A protein surface that mixes hydrocarbon with charge poses a double problem: a partner must fit the nonpolar side chains closely enough to displace water, without stranding polar groups or forcing like charges together. The site considered here, on an HU domain-containing protein from Parabacteroides, is such a surface. It is largely helical, with an adjoining strand, and its aliphatic and aromatic residues lie among acidic and basic ones. The binder is a helical miniprotein of 70 residues. Every structure and effect described here is computed, and none rests on a binding measurement.

Target sequence: MSVRYKLVLRKDLSKDASEGAQKYFASVNSNGVMSYKQMCTSIAAYSTASPGDVHVVMDGLLFVLKEALLRGEVVQAGELGNFQINAGSGGTPTTEEFKATLIRKPRIVFRPSVALKEILDKVSFERISSGSTGKEETPGGGEDDRPVIE

Starting binder: NDEEYARLQAGLFAVQMALLSPPLTEEQFSAMERILRRVRRYARRNGKKEMERIASLSLRIVARRRRAAQ

The two are predicted to dock like this:
């Protein structure tokens, strides 16, 4: 099992690059999608639960996660990692000038646990075999064969 | 009020995580059932319909899995 990539051509932004110079970079592609239904079925297979039971549990997790994040809490999801809300802001020279409208659009930040991050040491990369000679970034249907969203 | 709600939601979250992490012991089933009954009672008293629904469905799952494990 490997994580697949294709080559894409992008501007060379290095200090000594001539104008219009380009380099090839890796672009990681998905091998496919595990659907929510497939995930529930797989989890159910490890227990006496049904896929419907797994769905109820996942629905409860989502409910509580949303509520806790809106309270500004960090949510610790065990060996998965933790979730929190974060946002950037504009700055002001004095505290009296600062207004909440300077706070940018918030985002959900996920920090994987150590247990989850351990898989990164096991990752291997495999180049997608099609379109390597000058067509890697605009392939026909090859790398688009993978599932999109169910 | 807000502290109680947050505490009960933390308990509900812990139960949901435990239900995804088999195998489960009788002691764990008992603890989960106690937490879920507290959550359901609070939700009924305070009109928290989604919380009540999740707690009720989760109680049925716990009862089913508990009987299967005996």
């Amino acid at each position: 099992m490997s994580v697949r990539y294709k080559l894409v051509l992008r501007k060379d932004l290095s200090k000594d690059a001539s104008e219009g110079a380009q380099k090839y970079f890796a672009s990681v592609n998905s091998n496919g999608v595990m659907s929510y239904k497939q995930m529930c079925t797989s989890i159910a297979a490890y227990s006496t639960a049904s896929p419907g039971d797994v769905h109820v549990v996942m629905d409860g997790l989502l409910f509580v996660l949303k509520e806790a994040l809106l309270r500004g809490e960090v949510v610790q999801a065990g060996e998965l990692g933790n979730f929190q809300i974060n946002a950037g802001s504009g700055g002001t020279p004095t505290t009296e000038e600062f207004k909440a409208t300077l706070i940018r659009k918030p985002r959900i930040v996920f920090r994987p646990s150590v247990a989850l991050k351990e898989i990164l040491d096991k990752v291997s990369f495999e180049r997608i075999s099609s379109g390597s000679t000058g067509k890697e970034e605009t392939p026909g249907g090859g790398e688009d064969d993978r599932p999109v969203i169910e | 009020n807000d502290e109680e709600y947050a505490r009960l939601q933390a308990g509900l979250f812990a139960v949901q995580m435990a239900l995804l992490s088999p195998p489960l012991t009788e002691e764990q089933f008992s603890a989960m059932e106690r937490i879920l009954r507290r959550v359901r009672r609070y939700a009924r008293r305070n009109g928290k319909k989604e919380m009540e629904r999740i707690a009720s469905l989760s109680l049925r799952i716990v009862a089913r899995r508990r009987r299967a494990a005996q």

The starting binder, which is the current lead at the outset, has no reliably predicted position on the target. Each mutation is made in the binder and judged against the current lead.

Leu20 to Val, in the first helix, is expected to reduce affinity. Valine is shorter than leucine and less comfortable in a helix, but neither design docks convincingly, so no particular contact can be blamed. Leucine stays.

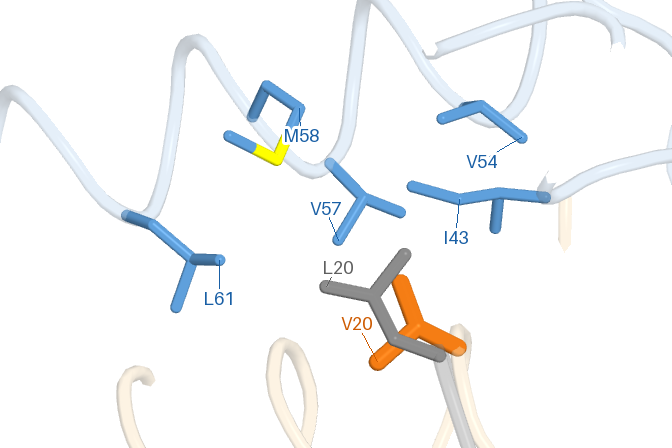
Leu20 to Val near target Ile43, Val57 and Met58, with the old side chain gray, the new one orange and target residues blue. Only one of the repeated predictions is pictured each time, with dashes for its possible hydrogen bonds; the text goes by what most predictions agree on, which may be fewer bonds.

With Leu12 to Lys, in the same helix, computed binding goes down. A nonpolar side chain gives way to a charge that would be costly to bury, although the placement is again too uncertain to confirm that explanation.

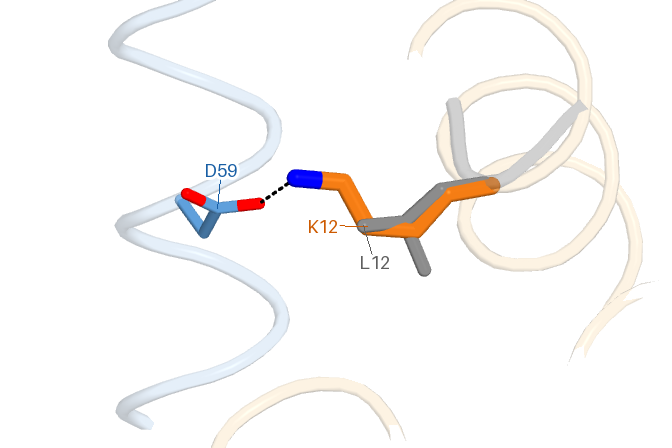
Leu12 to Lys near target Asp59, with the old binder laid onto the new pose.

Ser21 to Lys, in the loop after the first helix, is expected to enhance affinity. The binder now takes a defined position, yet Lys21 makes no lasting contact with the target. The benefit may be indirect, through loop conformation or overall charge. This design becomes the current lead.

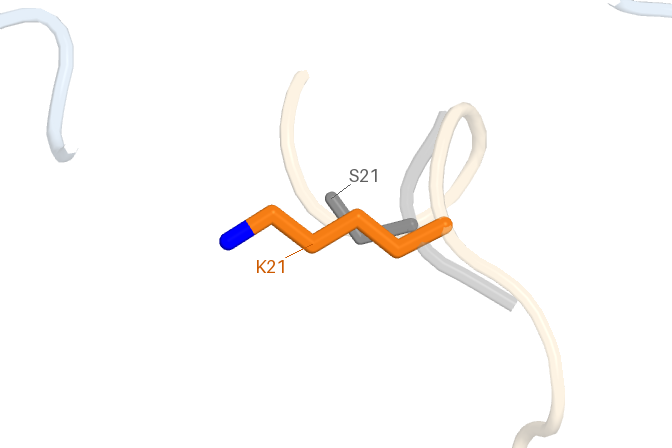
Ser21 to Lys, with no target residue close enough to be drawn.

Glu50 to Pro, in the third helix, leaves computed binding essentially unchanged. The glutamate packs against target Phe63 but lies near the like charge of target Asp59. Proline keeps the packing and removes the repulsion, perhaps at an offsetting cost to the backbone. The mutation is not kept.

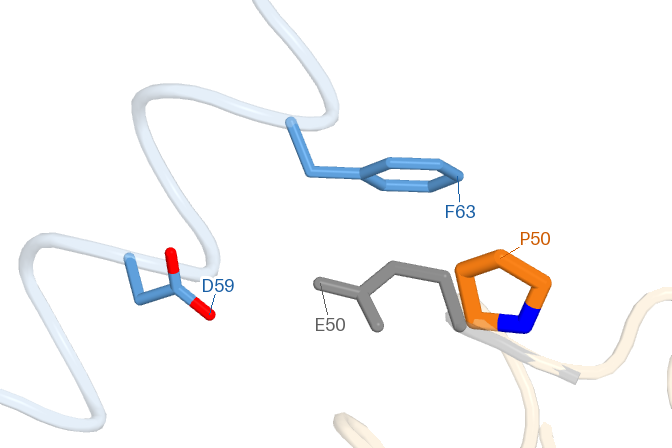
Glu50 to Pro beside target Asp59 and Phe63.

Computed binding goes down sharply with Phe13 to His. From the first helix, the phenyl ring lies against target Leu61, Val64, Val75 and Ala77, a nonpolar patch spanning helix and strand. With histidine, the binder loses its defined position. The smaller, polar ring probably gives up water here without finding hydrogen bonds in return.

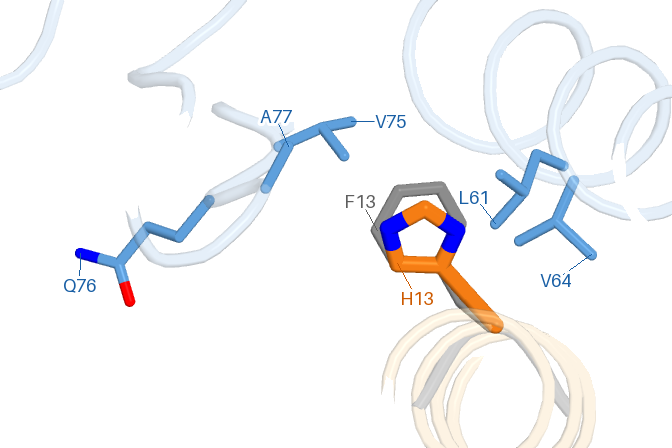
Phe13 to His, laid onto the earlier pose, with target Leu61, Val64, Val75 and Ala77.

Met17 to Val is expected to reduce affinity. Methionine, a turn further along the helix, reaches target Leu61 and Ala77, whereas the valine design has no dependable placement. Valine is also nonpolar, but its short, branched side chain may not span the distance.

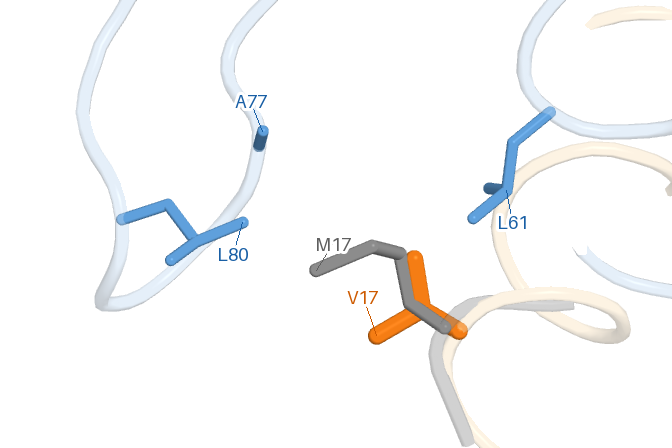
Met17 to Val near target Leu61, Ala77 and Leu80.

For Phe13 to Gln, the prediction is a large loss of affinity. The ring's packing on target Leu61, Val64, Val75 and Ala77 gives way to an unsettled complex. A flexible amide serves no better than histidine, which suggests that this patch needs a broad hydrocarbon face.

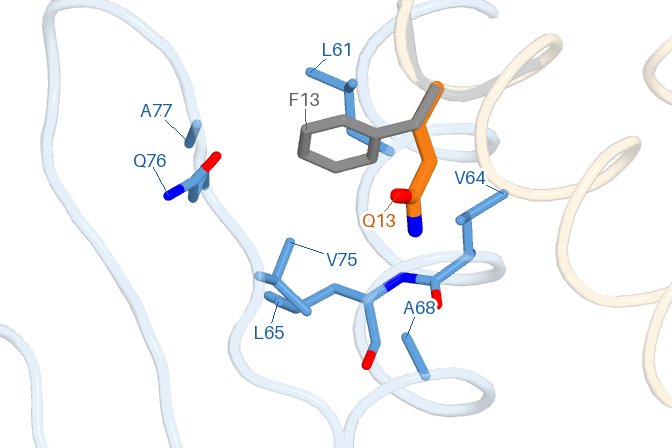
Phe13 to Gln, laid onto the earlier pose, with target Leu61, Val64, Val75 and Ala77.

Leu20 to Asp is expected to reduce affinity greatly. In the current lead, this leucine nestles against target Ile43, Val57 and Met58; with aspartate, no clear binding mode emerges. A carboxylate among these side chains would shed water with no countercharge to compensate.

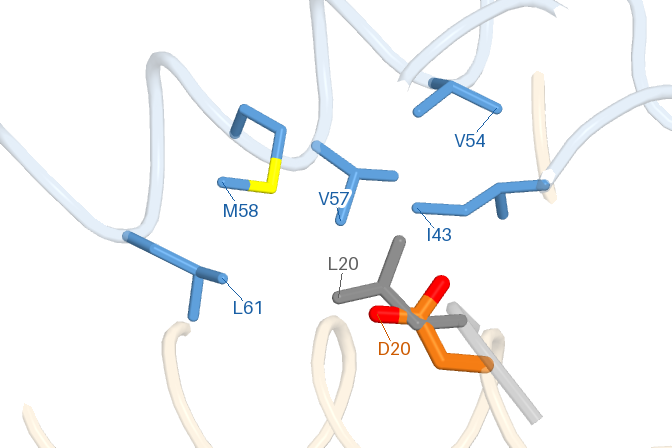
Leu20 to Asp, laid onto the earlier pose, with target Ile43, Val57 and Met58.

When Arg64 is changed to Gln in the third helix, computed binding goes down steeply. The arginine forms a salt bridge with target Asp53, and the glutamine design cannot be placed reliably. Glutamine can donate hydrogen bonds but is shorter and neutral, so the ion pair appears to help anchor this helix.

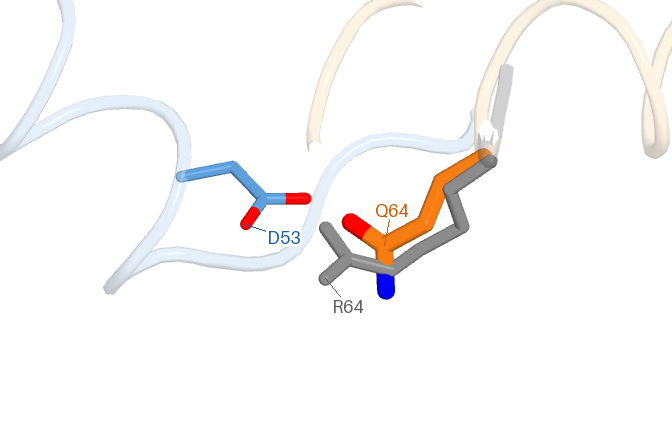
Arg64 to Gln, laid onto the earlier pose, with target Asp53.

Leu19 to Ile makes little difference to predicted affinity. Both isomers touch target Val57 from the first helix. Elsewhere, binder Leu20 gains contact with target Val54 and binder Arg65 forms a hydrogen bond to target Thr48, while binder Pro22 leaves target Tyr46 and Ser47. These shifts may cancel, and leucine is retained.

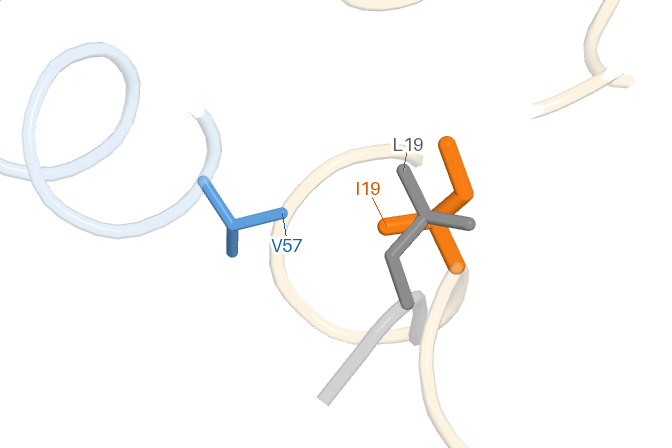
Leu19 to Ile beside target Val57.

Met17 to Pro brings a large drop in computed binding. Methionine's contacts with target Leu61 and Ala77 give way to an uncertain placement. Proline lacks both the reach and the backbone amide hydrogen, so it probably distorts the helix as well as vacating the patch.

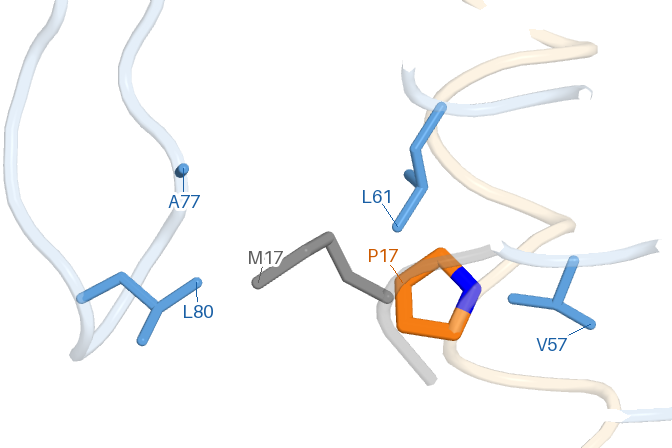
Met17 to Pro near target Val57, Leu61, Ala77 and Leu80.

Leu20 to Met is expected to reduce affinity markedly. Leucine's fit against target Ile43, Val57 and Met58 is lost along with the defined pose, even though methionine is nonpolar and similar in volume. Taken with the valine and aspartate designs, this points to a need for leucine's particular shape, although the contacts do not explain so large a penalty.

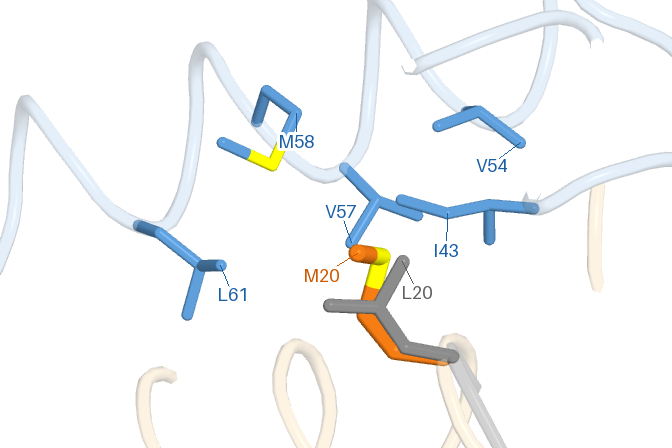
Leu20 to Met near target Ile43, Val57 and Met58.

Computed binding goes down with Leu12 to Ile. The leucine rests on target Val64, while the isoleucine design docks ambiguously. Moving the branch closer to the backbone may spoil that fit or weaken the helix. Since lysine also fares poorly here, both shape and nonpolar character seem to count.

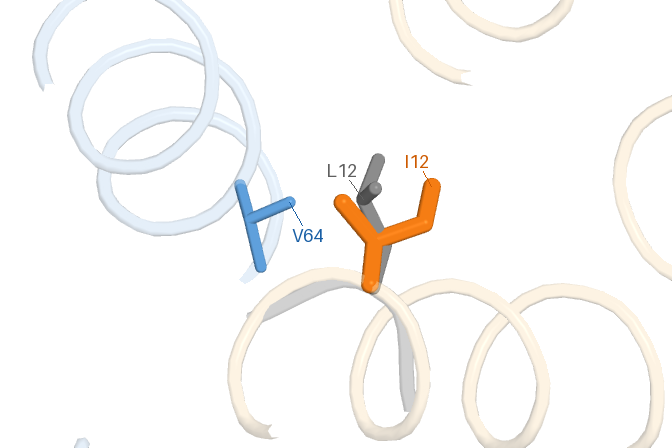
Leu12 to Ile beside target Val64.

Met17 to Ala is expected to reduce affinity severely. Where methionine packs against target Leu61 and Ala77, alanine offers only a methyl group, and the binder no longer settles in place. Alanine suits helices well, so missing side-chain bulk is the likelier cause.

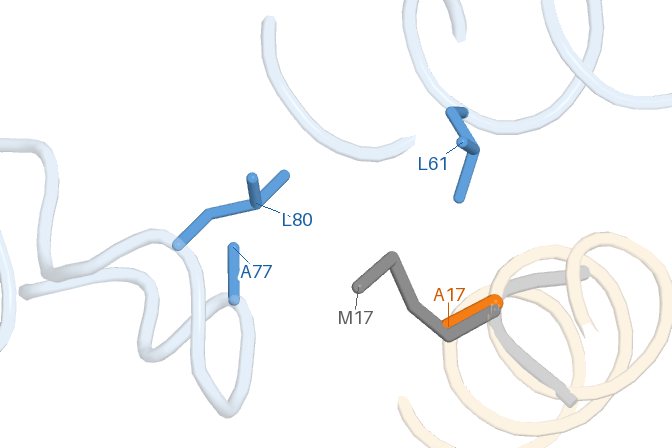
Met17 to Ala, laid onto the earlier pose, with target Leu61, Ala77 and Leu80.

With Glu50 to Lys, computed binding goes up. Lysine preserves the packing on target Phe63 and ends the repulsion with target Asp59, though it forms no salt bridge there. Binder Arg65 gains contact with target Ser47, and binder Arg53 loses its salt bridge to target Asp59. Proline also removes the acid but brings no gain, so lysine's positive charge or its greater ease in a helix may supply the difference. This design becomes the current lead.

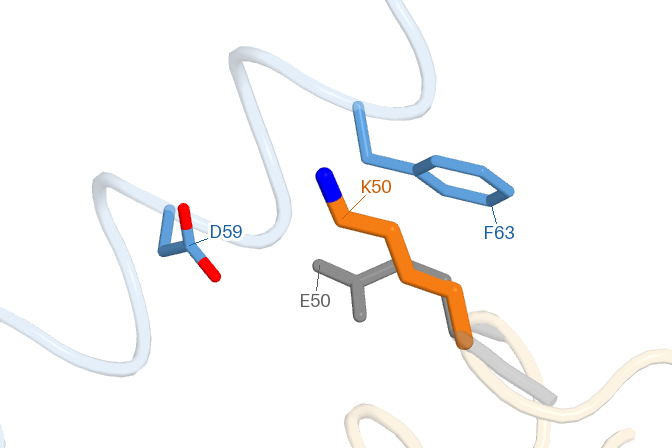
Glu50 to Lys beside target Asp59 and Phe63.

Gln16 to Leu, in the first helix, is expected to enhance affinity greatly. Glutamine lies against target Val57 and Leu61; leucine keeps these contacts and also covers target Gly60. A glycine leaves a hollow on a helix surface, and filling it with hydrocarbon while removing an amide from nonpolar surroundings plausibly explains the gain. Binder Gln9 stops packing on target Glu67, and binder Met51 on target Phe63, but these losses are evidently outweighed. The mutation is carried into the current lead.

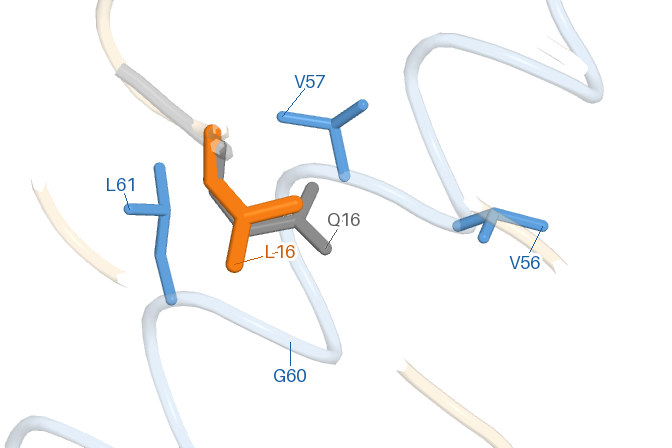
Gln16 to Leu near target Val56, Val57, Gly60 and Leu61.

Met17 to Leu holds computed binding about level. Leucine reaches target Leu61 and Ala77 just as methionine does. Set beside valine, proline and alanine, which were tried in an earlier lead, it suggests that this position needs nonpolar reach and has no special use for sulfur. Methionine stays.

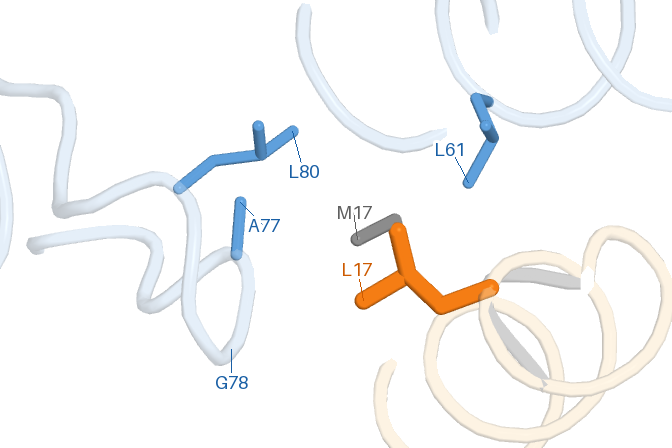
Met17 to Leu near target Leu61, Ala77 and Leu80.

The best design overall combines Ser21 to Lys, Glu50 to Lys and Gln16 to Leu. Its predicted binding is far stronger than that of the starting binder, and its interface is modelled with confidence.

Final binder: NDEEYARLQAGLFAVLMALLKPPLTEEQFSAMERILRRVRRYARRNGKKKMERIASLSLRIVARRRRAAQ

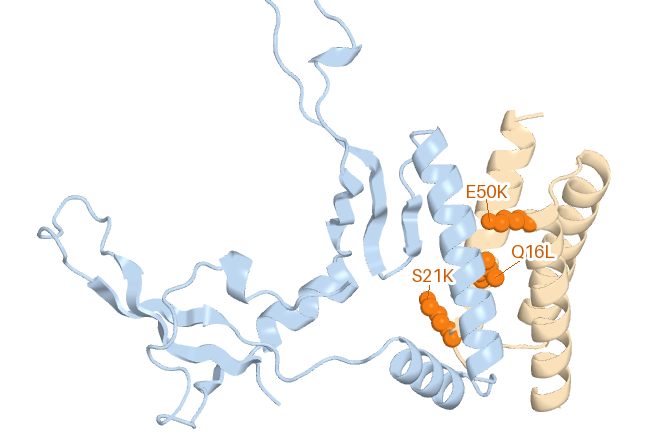
The whole final complex, with the target pale blue, the binder pale orange and side chains that differ from the start as orange spheres.

For this target, the predictions favor a continuous nonpolar stripe along the binder's first helix. It calls for leucine at 12 against target Val64, phenylalanine at 13 across the helix and strand, leucine at 16 over target Gly60, and leucine at 20 against target Ile43 and Val57. Position 17 accepts methionine or leucine, and position 19 leucine or isoleucine.

The third helix adds charge complementarity, with Arg64 paired to target Asp53 and lysine preferred at 50, beside target Phe63. Lysine is also favored at loop position 21, for reasons the contacts leave open. Other binder contacts appear in the model but are untested by mutation: Ile54, Leu57 and Ile61 pack along the target helix, Tyr5 and Gln9 hydrogen-bond to target Glu67, and Arg65 bonds to the backbone of target Ser47.

The predictions argue against polar or charged groups within the stripe, short side chains or proline at 17, and loss of the charge at 64. Even conservative nonpolar exchanges are disfavored at 12 and 20, where the target appears to select for shape as well as hydrophobicity.